Variants of a minibinder against ribosomal protein bS6

The target is the bacterial small ribosomal subunit protein bS6.

Target sequence: MNHYEGLFILDTADSTDSVDAIIKALGTLISDTGGKVKAENKLDRRAFARVADKKHTGGFYLSLNFDLEPGKLDELRTALGKRSDVFRVQITHATVPVEENANA

Starting binder sequence: NRRAARRFLRRVRLVFGNILRQVPLDLRRQRRAIRRAIRMARRGEDPEDIYNTFMADIDALEGQGGEDDLDRMAQIMQYLFLMYQQENQ

Predicted complex (target, then binder):
């Protein structure tokens, strides 16, 4: 198990689902790939600093900290890429221990 | 807030280090902008200076092609800076 941080930009313009419903679905997706969500941080909707695509002028910024076997990352990325409500995702190693944040 | 700043610096190094591996070698100005952001982060420079420098570098590249990649990098830097601002509260 590695500790990851997923930086998500959600496109909710055409979605009937709430942001919370989308986050729950992403948590289920992570669990289905054998991972476990440890923390979530909602940064709210923001207009993008640069816009080249008029359809995507802003999005909802979300980070998830999760544990996952590194061999499952490609499976997770593929599943995330199929979702229309995920505009961008960047997965990196976590920057802080999540267990300390969860205990706070 | 030293904790928030240290997390921002680490995120810049990790996230943009990965992005740098994906940028074609012939896009020298894009790669230079990314390397500058990483170098500033390694030096422990102020997150606001890193953000503003990178965004200015990206703006200078406008019109040279690869606009979706420029947009992606700017949006990711904006993301990291917003996380820093939230944590800095």
């Amino acid at each position: 198990m590695n500790h990851y941080e997923g930086l998500f930009i959600l496109d909710t313009a055409d979605s009937t689902d709430s942001v919370d419903a989308i986050i729950k679905a992403l948590g289920t997706l992570i669990s289905d790939t054998g991972g476990k969500v440890k923390a979530e941080n909602k940064l709210d909707r923001r207009a993008f600093a640069r816009v080249a695509d008029k359809k995507h002028t802003g999005g909802f910024y979300l980070s998830l900290n999760f544990d996952l076997e590194p061999g499952k990352l490609d499976e997770l990325r593929t599943a995330l890429g199929k979702r229309s409500d995920v505009f961008r995702v960047q997965i990196t190693h976590a920057t802080v221990p999540v267990e300390e944040n969860a205990n706070a | 807030n030293r904790r928030a700043a240290r997390r921002f610096l680490r995120r810049v190094r990790l996230v943009f280090g990965n992005i740098l591996r994906q940028v074609p070698l012939d896009l020298r100005r894009q790669r230079r902008a990314i390397r500058r952001a990483i170098r500033m982060a390694r030096r422990g420079e102020d997150p606001e200076d890193i953000y503003n420098t990178f965004m200015a570098d990206i703006d200078a590249l406008e019109g040279q092609g690869g606009e979706d990649d420029l947009d992606r990098m700017a949006q990711i830097m904006q993301y990291l800076f917003l996380m820093y601002q939230q944590e800095n509260q």

All structures and effects on binding described here are computed, not measured.

1. Y79, on binder helix 4, lies against target L7, F8, I9, L43, Y61 and L62 and hydrogen-bonds to the backbone of F8, L62 and S63. What does the swap Y79F do? Result: The candidate is predicted to bind far more tightly and becomes the best design so far. F79 touches the same six residues without the hydrogen bonds. Burying a hydroxyl in this largely nonpolar patch probably costs more than those bonds repay.

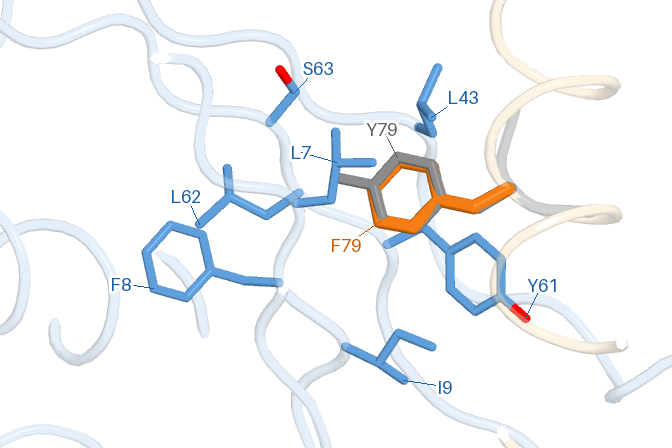
Y79F, with the old side chain in gray, the new one in orange, and target L7, F8, I9, L43, Y61, L62 and S63 in blue. The close-ups each come from a single predicted structure, whose polar contacts are dashed; a bond that most other predictions lack is treated as absent in the text.

2. Q75, on binder helix 4, rests on target F48 and hydrogen-bonds to R88 and the backbone of R50. How does Q75Y compare with the best design so far? Result: Weaker binding is predicted, so Q75 stays. The tyrosine meets target I9 and R88 but makes neither hydrogen bond, and binder R72 no longer leans on R88. The ring appears to be a poor substitute for the glutamine's polar links.

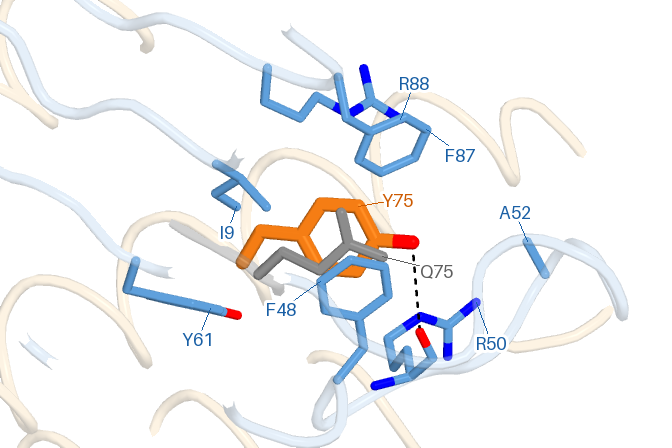
Q75Y with target I9, F48, R50 and R88.

3. Further along helix 4, binder M83 touches target L43. What follows from M83R? Result: This swap is expected to hurt badly and is not kept. The arginine retains the L43 contact while adding a salt bridge to target E5 and a hydrogen bond to S63. These gains may be outweighed by the cost of drawing a charged group out of water beside the nonpolar patch.

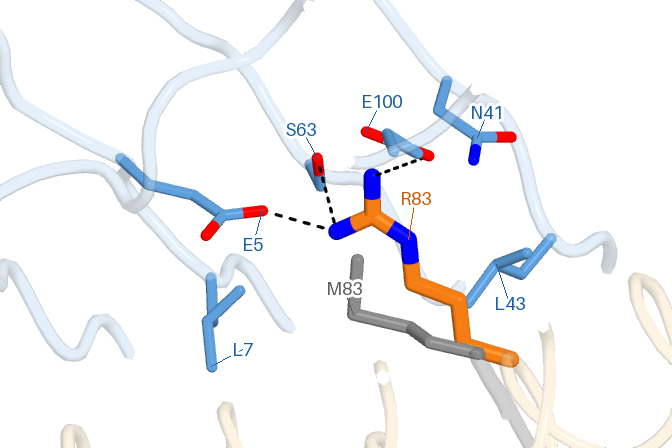
M83R among target E5, L7, N41, L43 and S63.

4. Binder Q75 contacts target F48, R88 and the R50 backbone. What happens with Q75L? Result: The candidate is predicted to bind more weakly than the best design so far and is set aside. Leucine sits against target I9 and F48, but its side chain cannot hydrogen-bond. Target R88 also loses its salt bridge with binder D68 and its packing with binder R72. As with tyrosine, nonpolar contact seems unable to replace what the amide supplies.

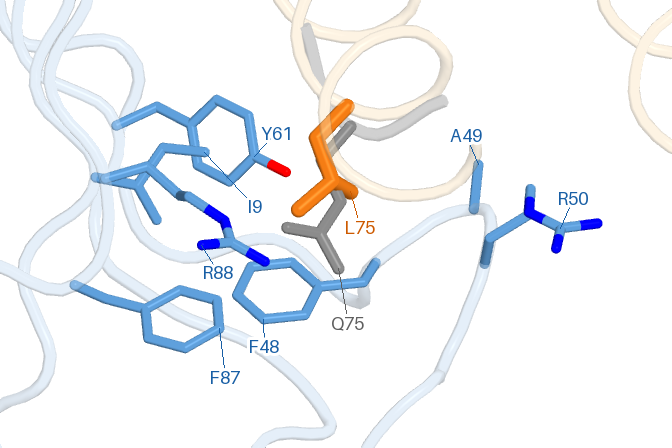
Q75L beside target I9, F48, R50 and R88.

5. L70, on binder helix 4, only grazes target R50. Does L70E change the prediction? Result: Predicted binding is about the same, and L70 is retained. The glutamate forms a salt bridge with R50, and binder R72 gains a hydrogen bond to target Q90. Since R50 already has acidic partners on the binder, one more may have little to add.

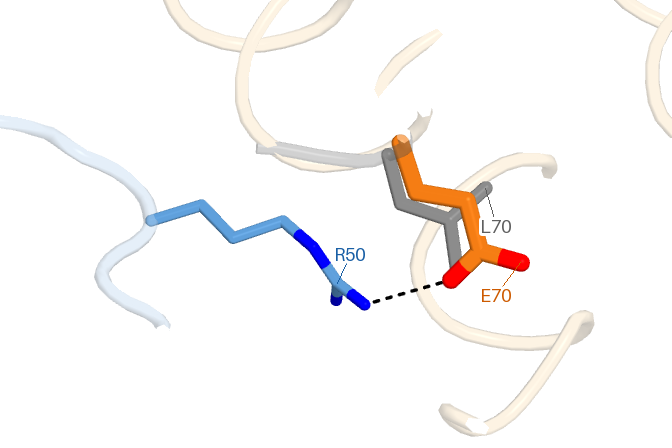
L70E next to target R50.

6. On binder helix 4, D71 lies against target R50 and A52, with a salt bridge to the first and a hydrogen bond to the backbone of the second. Binder L80 just brushes target L7. How does D71I+L80R fare? Result: The pair is predicted to bind much more weakly, and neither swap is kept. I71 preserves the packing but loses both polar links, while R80 pairs with target E5. Binder D68 also loses its bridge to target R88, and binder Q75 its contact with target F48. Either the missing aspartate or the new charge near the nonpolar patch could be responsible.

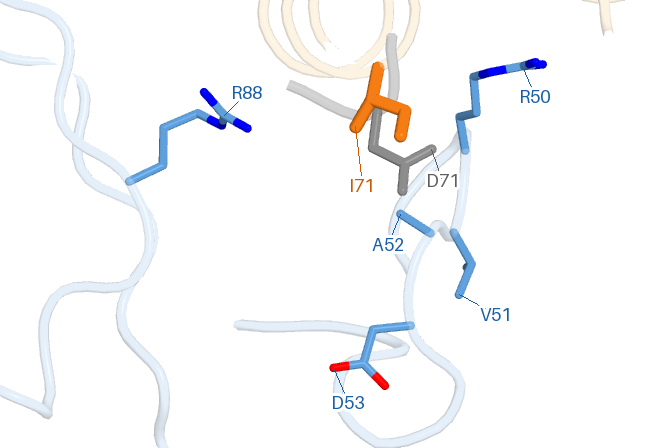
D71I with target R50, V51, A52, D53 and R88.

7. On binder helix 1, R11 forms a salt bridge with target E5 and touches T95, while V15 rests on target T92. What is the effect of R11E+V15T? Result: A large loss in binding is predicted, so the best design so far stands. E11 puts a negative charge near target E5, and T15 contacts target Q90 and T92. Turning attraction into repulsion is a plausible cause, although the more polar threonine may contribute.

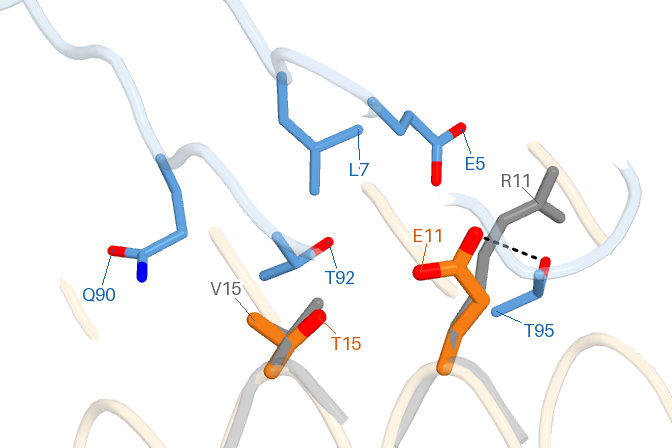
R11E+V15T with target E5, L7, Q90, T92 and T95.

8. D59, on binder helix 3, has only marginal contact with target R50, while binder F79 nestles among target L7, F8, I9, L43, Y61 and L62. Where does D59L+F79S leave the design? Result: Together the swaps are expected to hurt, and both are dropped. L59 has no consistent target contact, and S79 reaches only Y61. Elsewhere, binder E67, R72 and M83 gain contacts with target R50, Q90 and S63, respectively, and binder Q86 parts from target L43. Losing the ring's broad packing is the likeliest explanation, though neither swap is tested alone.

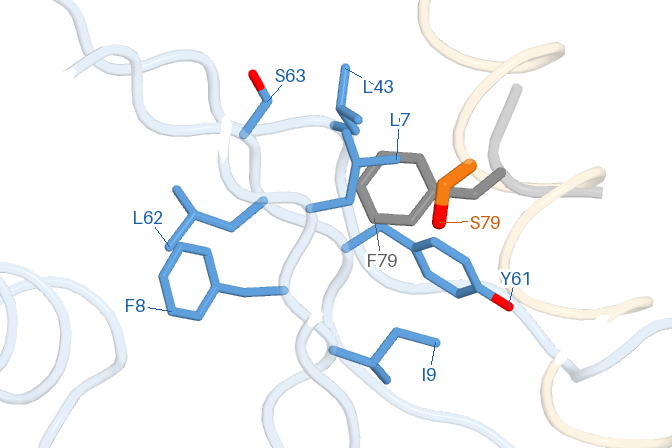
F79S amid target L7, F8, I9, L43, Y61 and L62.

9. I58, on binder helix 3, lies against target R50, and binder L80 scarcely reaches target L7. What does I58V+L80F bring? Result: This candidate is predicted to bind more weakly and is not carried forward. V58 still touches R50, and F80 now sits against L7. The contacts do not explain the decline or show which swap causes it.

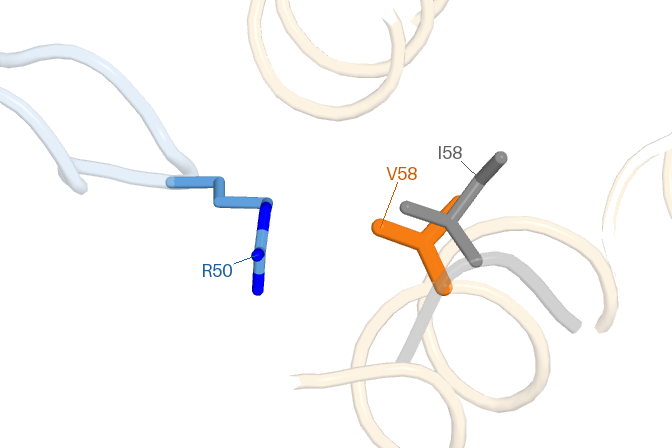
I58V beside target R50.

10. E67, on binder helix 4, makes a salt bridge with target R50. How does E67D compare? Result: Little change in binding is expected, and E67 stays. The shorter aspartate has no lasting contact with the target. This bridge therefore seems dispensable, perhaps because other binder acids, including D71, still engage R50.

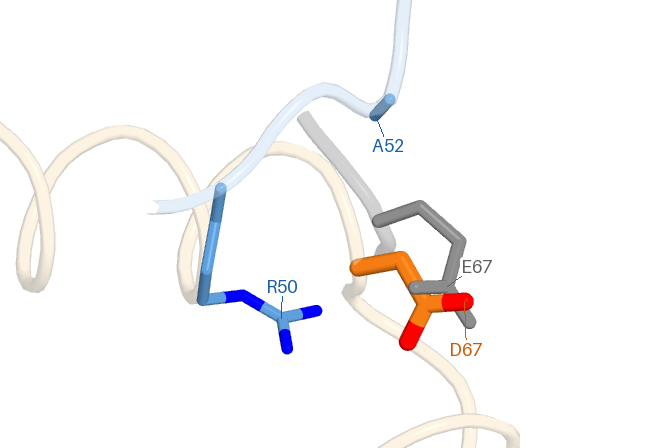
E67D with target R50 and A52.

11. The neighboring binder residue, D68, forms a salt bridge with target R88. What comes of D68E? Result: The candidate is predicted to bind about as tightly as the best design so far, which keeps D68. Glutamate makes the same bridge, suggesting that the position accommodates either length of acidic side chain.

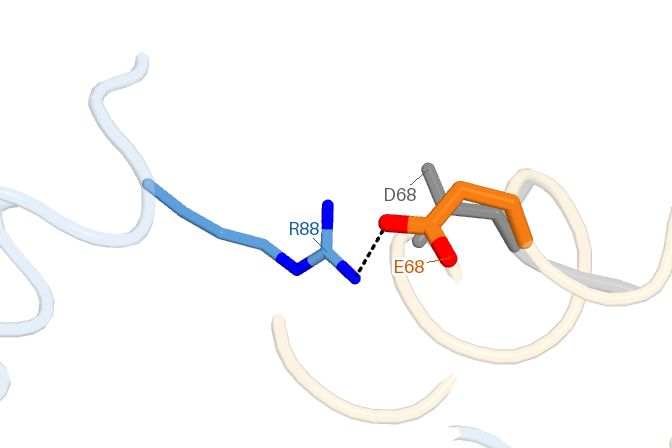
D68E next to target R88.

12. Binder Q75 lies on target F48 while linking R88 and the R50 backbone. What is the outcome of Q75G? Result: Binding is predicted to be far weaker, and the glutamine is retained. Glycine makes only a glancing contact with target Y61. The bridge from binder D68 to target R88 disappears, as does the packing of binder Q78 on Y61. Removing the side chain probably loosens the surrounding network, and glycine may also destabilize the helix.

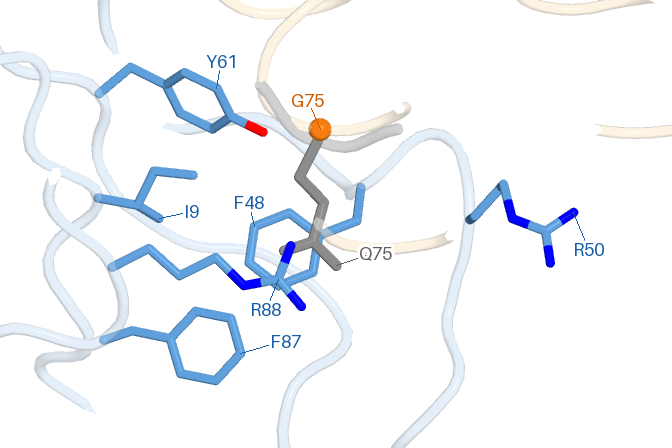
Q75G among target I9, F48, R50, Y61 and R88.

13. E62, in a binder loop, forms a salt bridge with target R50. R72, on binder helix 4, lies against target R88, which is also positively charged. How does E62D+R72Y fare? Result: The pair is expected to help, and this candidate becomes the best design so far. D62 keeps the bridge, Y72 rests on R88 and hydrogen-bonds to target Q90, and the backbone of binder E67 gains a hydrogen bond to R50. Relieving charge repulsion while preserving packing is a reasonable explanation, but neither swap can be credited separately.

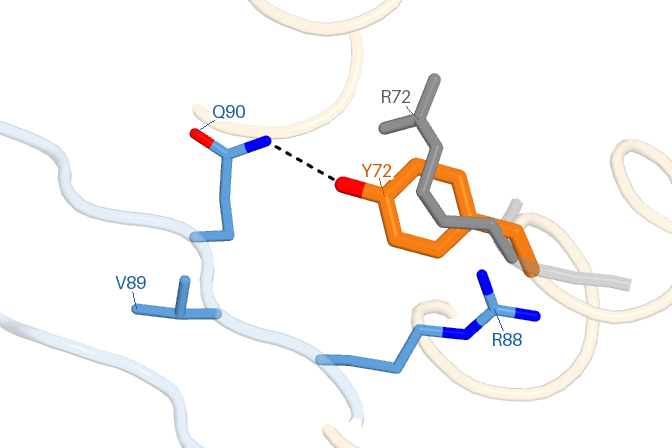
R72Y with target R88, V89 and Q90.

14. I76, on binder helix 4, makes no consistent contact with the target. What does I76F do? Result: The candidate is predicted to bind more tightly and takes over as the best design so far. F76 reaches L7, I9, R88, V89 and Q90 on the target's strands, although binder V15 loses touch with target T92. The larger ring probably fills space that isoleucine leaves open, extending the nonpolar contact beside binder F79.

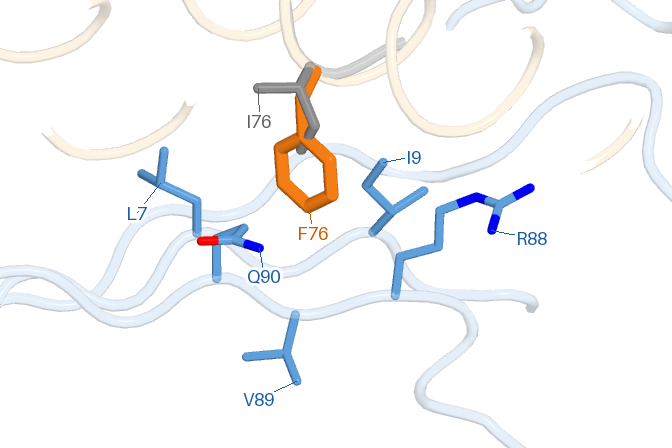
I76F amid target L7, I9, R88, V89 and Q90.

15. On binder helix 1, R7 skims target T95 and R10 rests against it. What follows from R7I+R10L? Result: Predicted binding is essentially unchanged, and both arginines stay. I7 meets target V96, while L10 hardly reaches T95. The gain and loss may cancel, or these contacts may simply matter little.

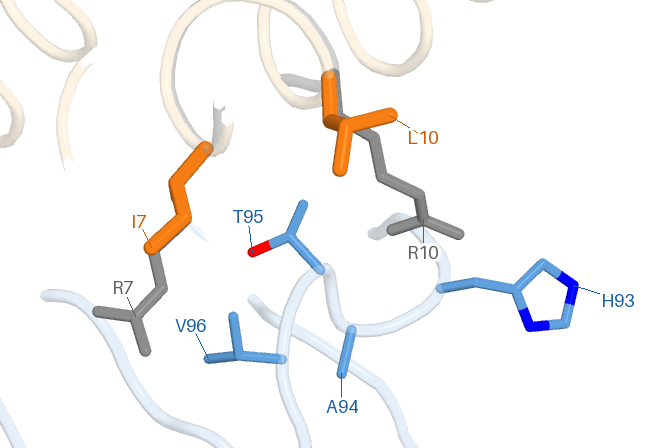
R7I+R10L with target H93, A94, T95 and V96.

16. M55, on binder helix 3, lightly brushes target A49. How does M55L compare with the best design so far? Result: The swap is expected to neither help nor hurt, and it is not adopted. Leucine makes no sustained target contact, and the methionine probably contributes too little for its absence to register.

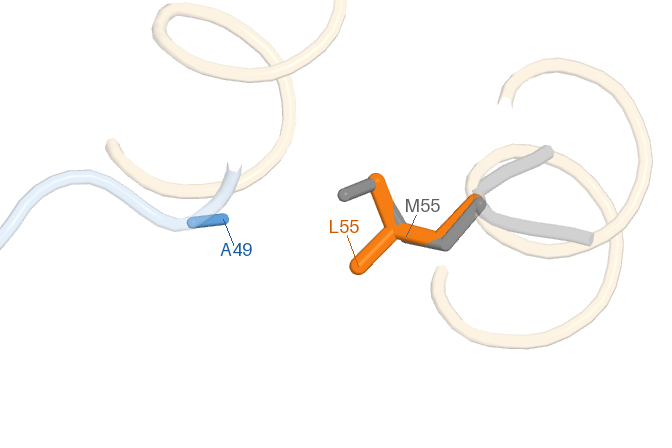
M55L beside target A49.

The best design overall carries E62D+R72Y+I76F+Y79F and is predicted to bind far more tightly than the starting design, with a confidently modelled interface.

Final binder sequence: NRRAARRFLRRVRLVFGNILRQVPLDLRRQRRAIRRAIRMARRGEDPEDIYNTFMADIDALDGQGGEDDLDYMAQFMQFLFLMYQQENQ

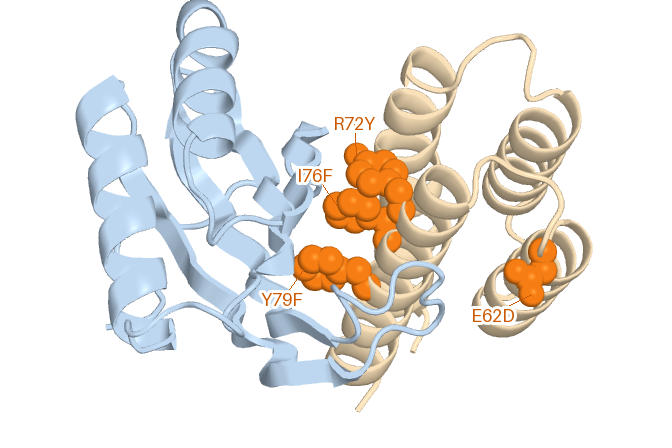
The whole final complex, with the target in pale blue, the binder in pale orange, and side chains that differ from the start as orange spheres.

The predictions favor a binder whose helix 4 covers the nonpolar face of the target's strands, around L7, I9, L43 and Y61, with phenylalanines at binder positions 76 and 79 and methionine at 83. Beside this patch they favor specific polar links. Binder Q75, which joins target R88 to the R50 backbone, is preferred over tyrosine, leucine and glycine. Binder Q78 hydrogen-bonds to target Y61 and the backbone of A47 and A49, though no swap tests it.

The favored design also complements the target's charges. Binder D62, E67 and D71 face target R50, binder D68 faces target R88, and binder R11 faces target E5. An uncharged tyrosine at binder position 72 appears to suit R88, although the evidence for positions 11, 71 and 72 comes only from paired swaps. Either acid serves at 67 and 68, and the swaps tried at 7, 10, 55 and 70 make little predicted difference.

The predictions argue against tyrosine at binder position 79, arginine at 83 and the loss of glutamine at 75. Less directly, they caution against a small side chain at 79 and like charges facing target E5 or R88. An extra salt bridge or hydrogen bond is not enough to justify a swap, especially where it brings a polar group into the nonpolar patch.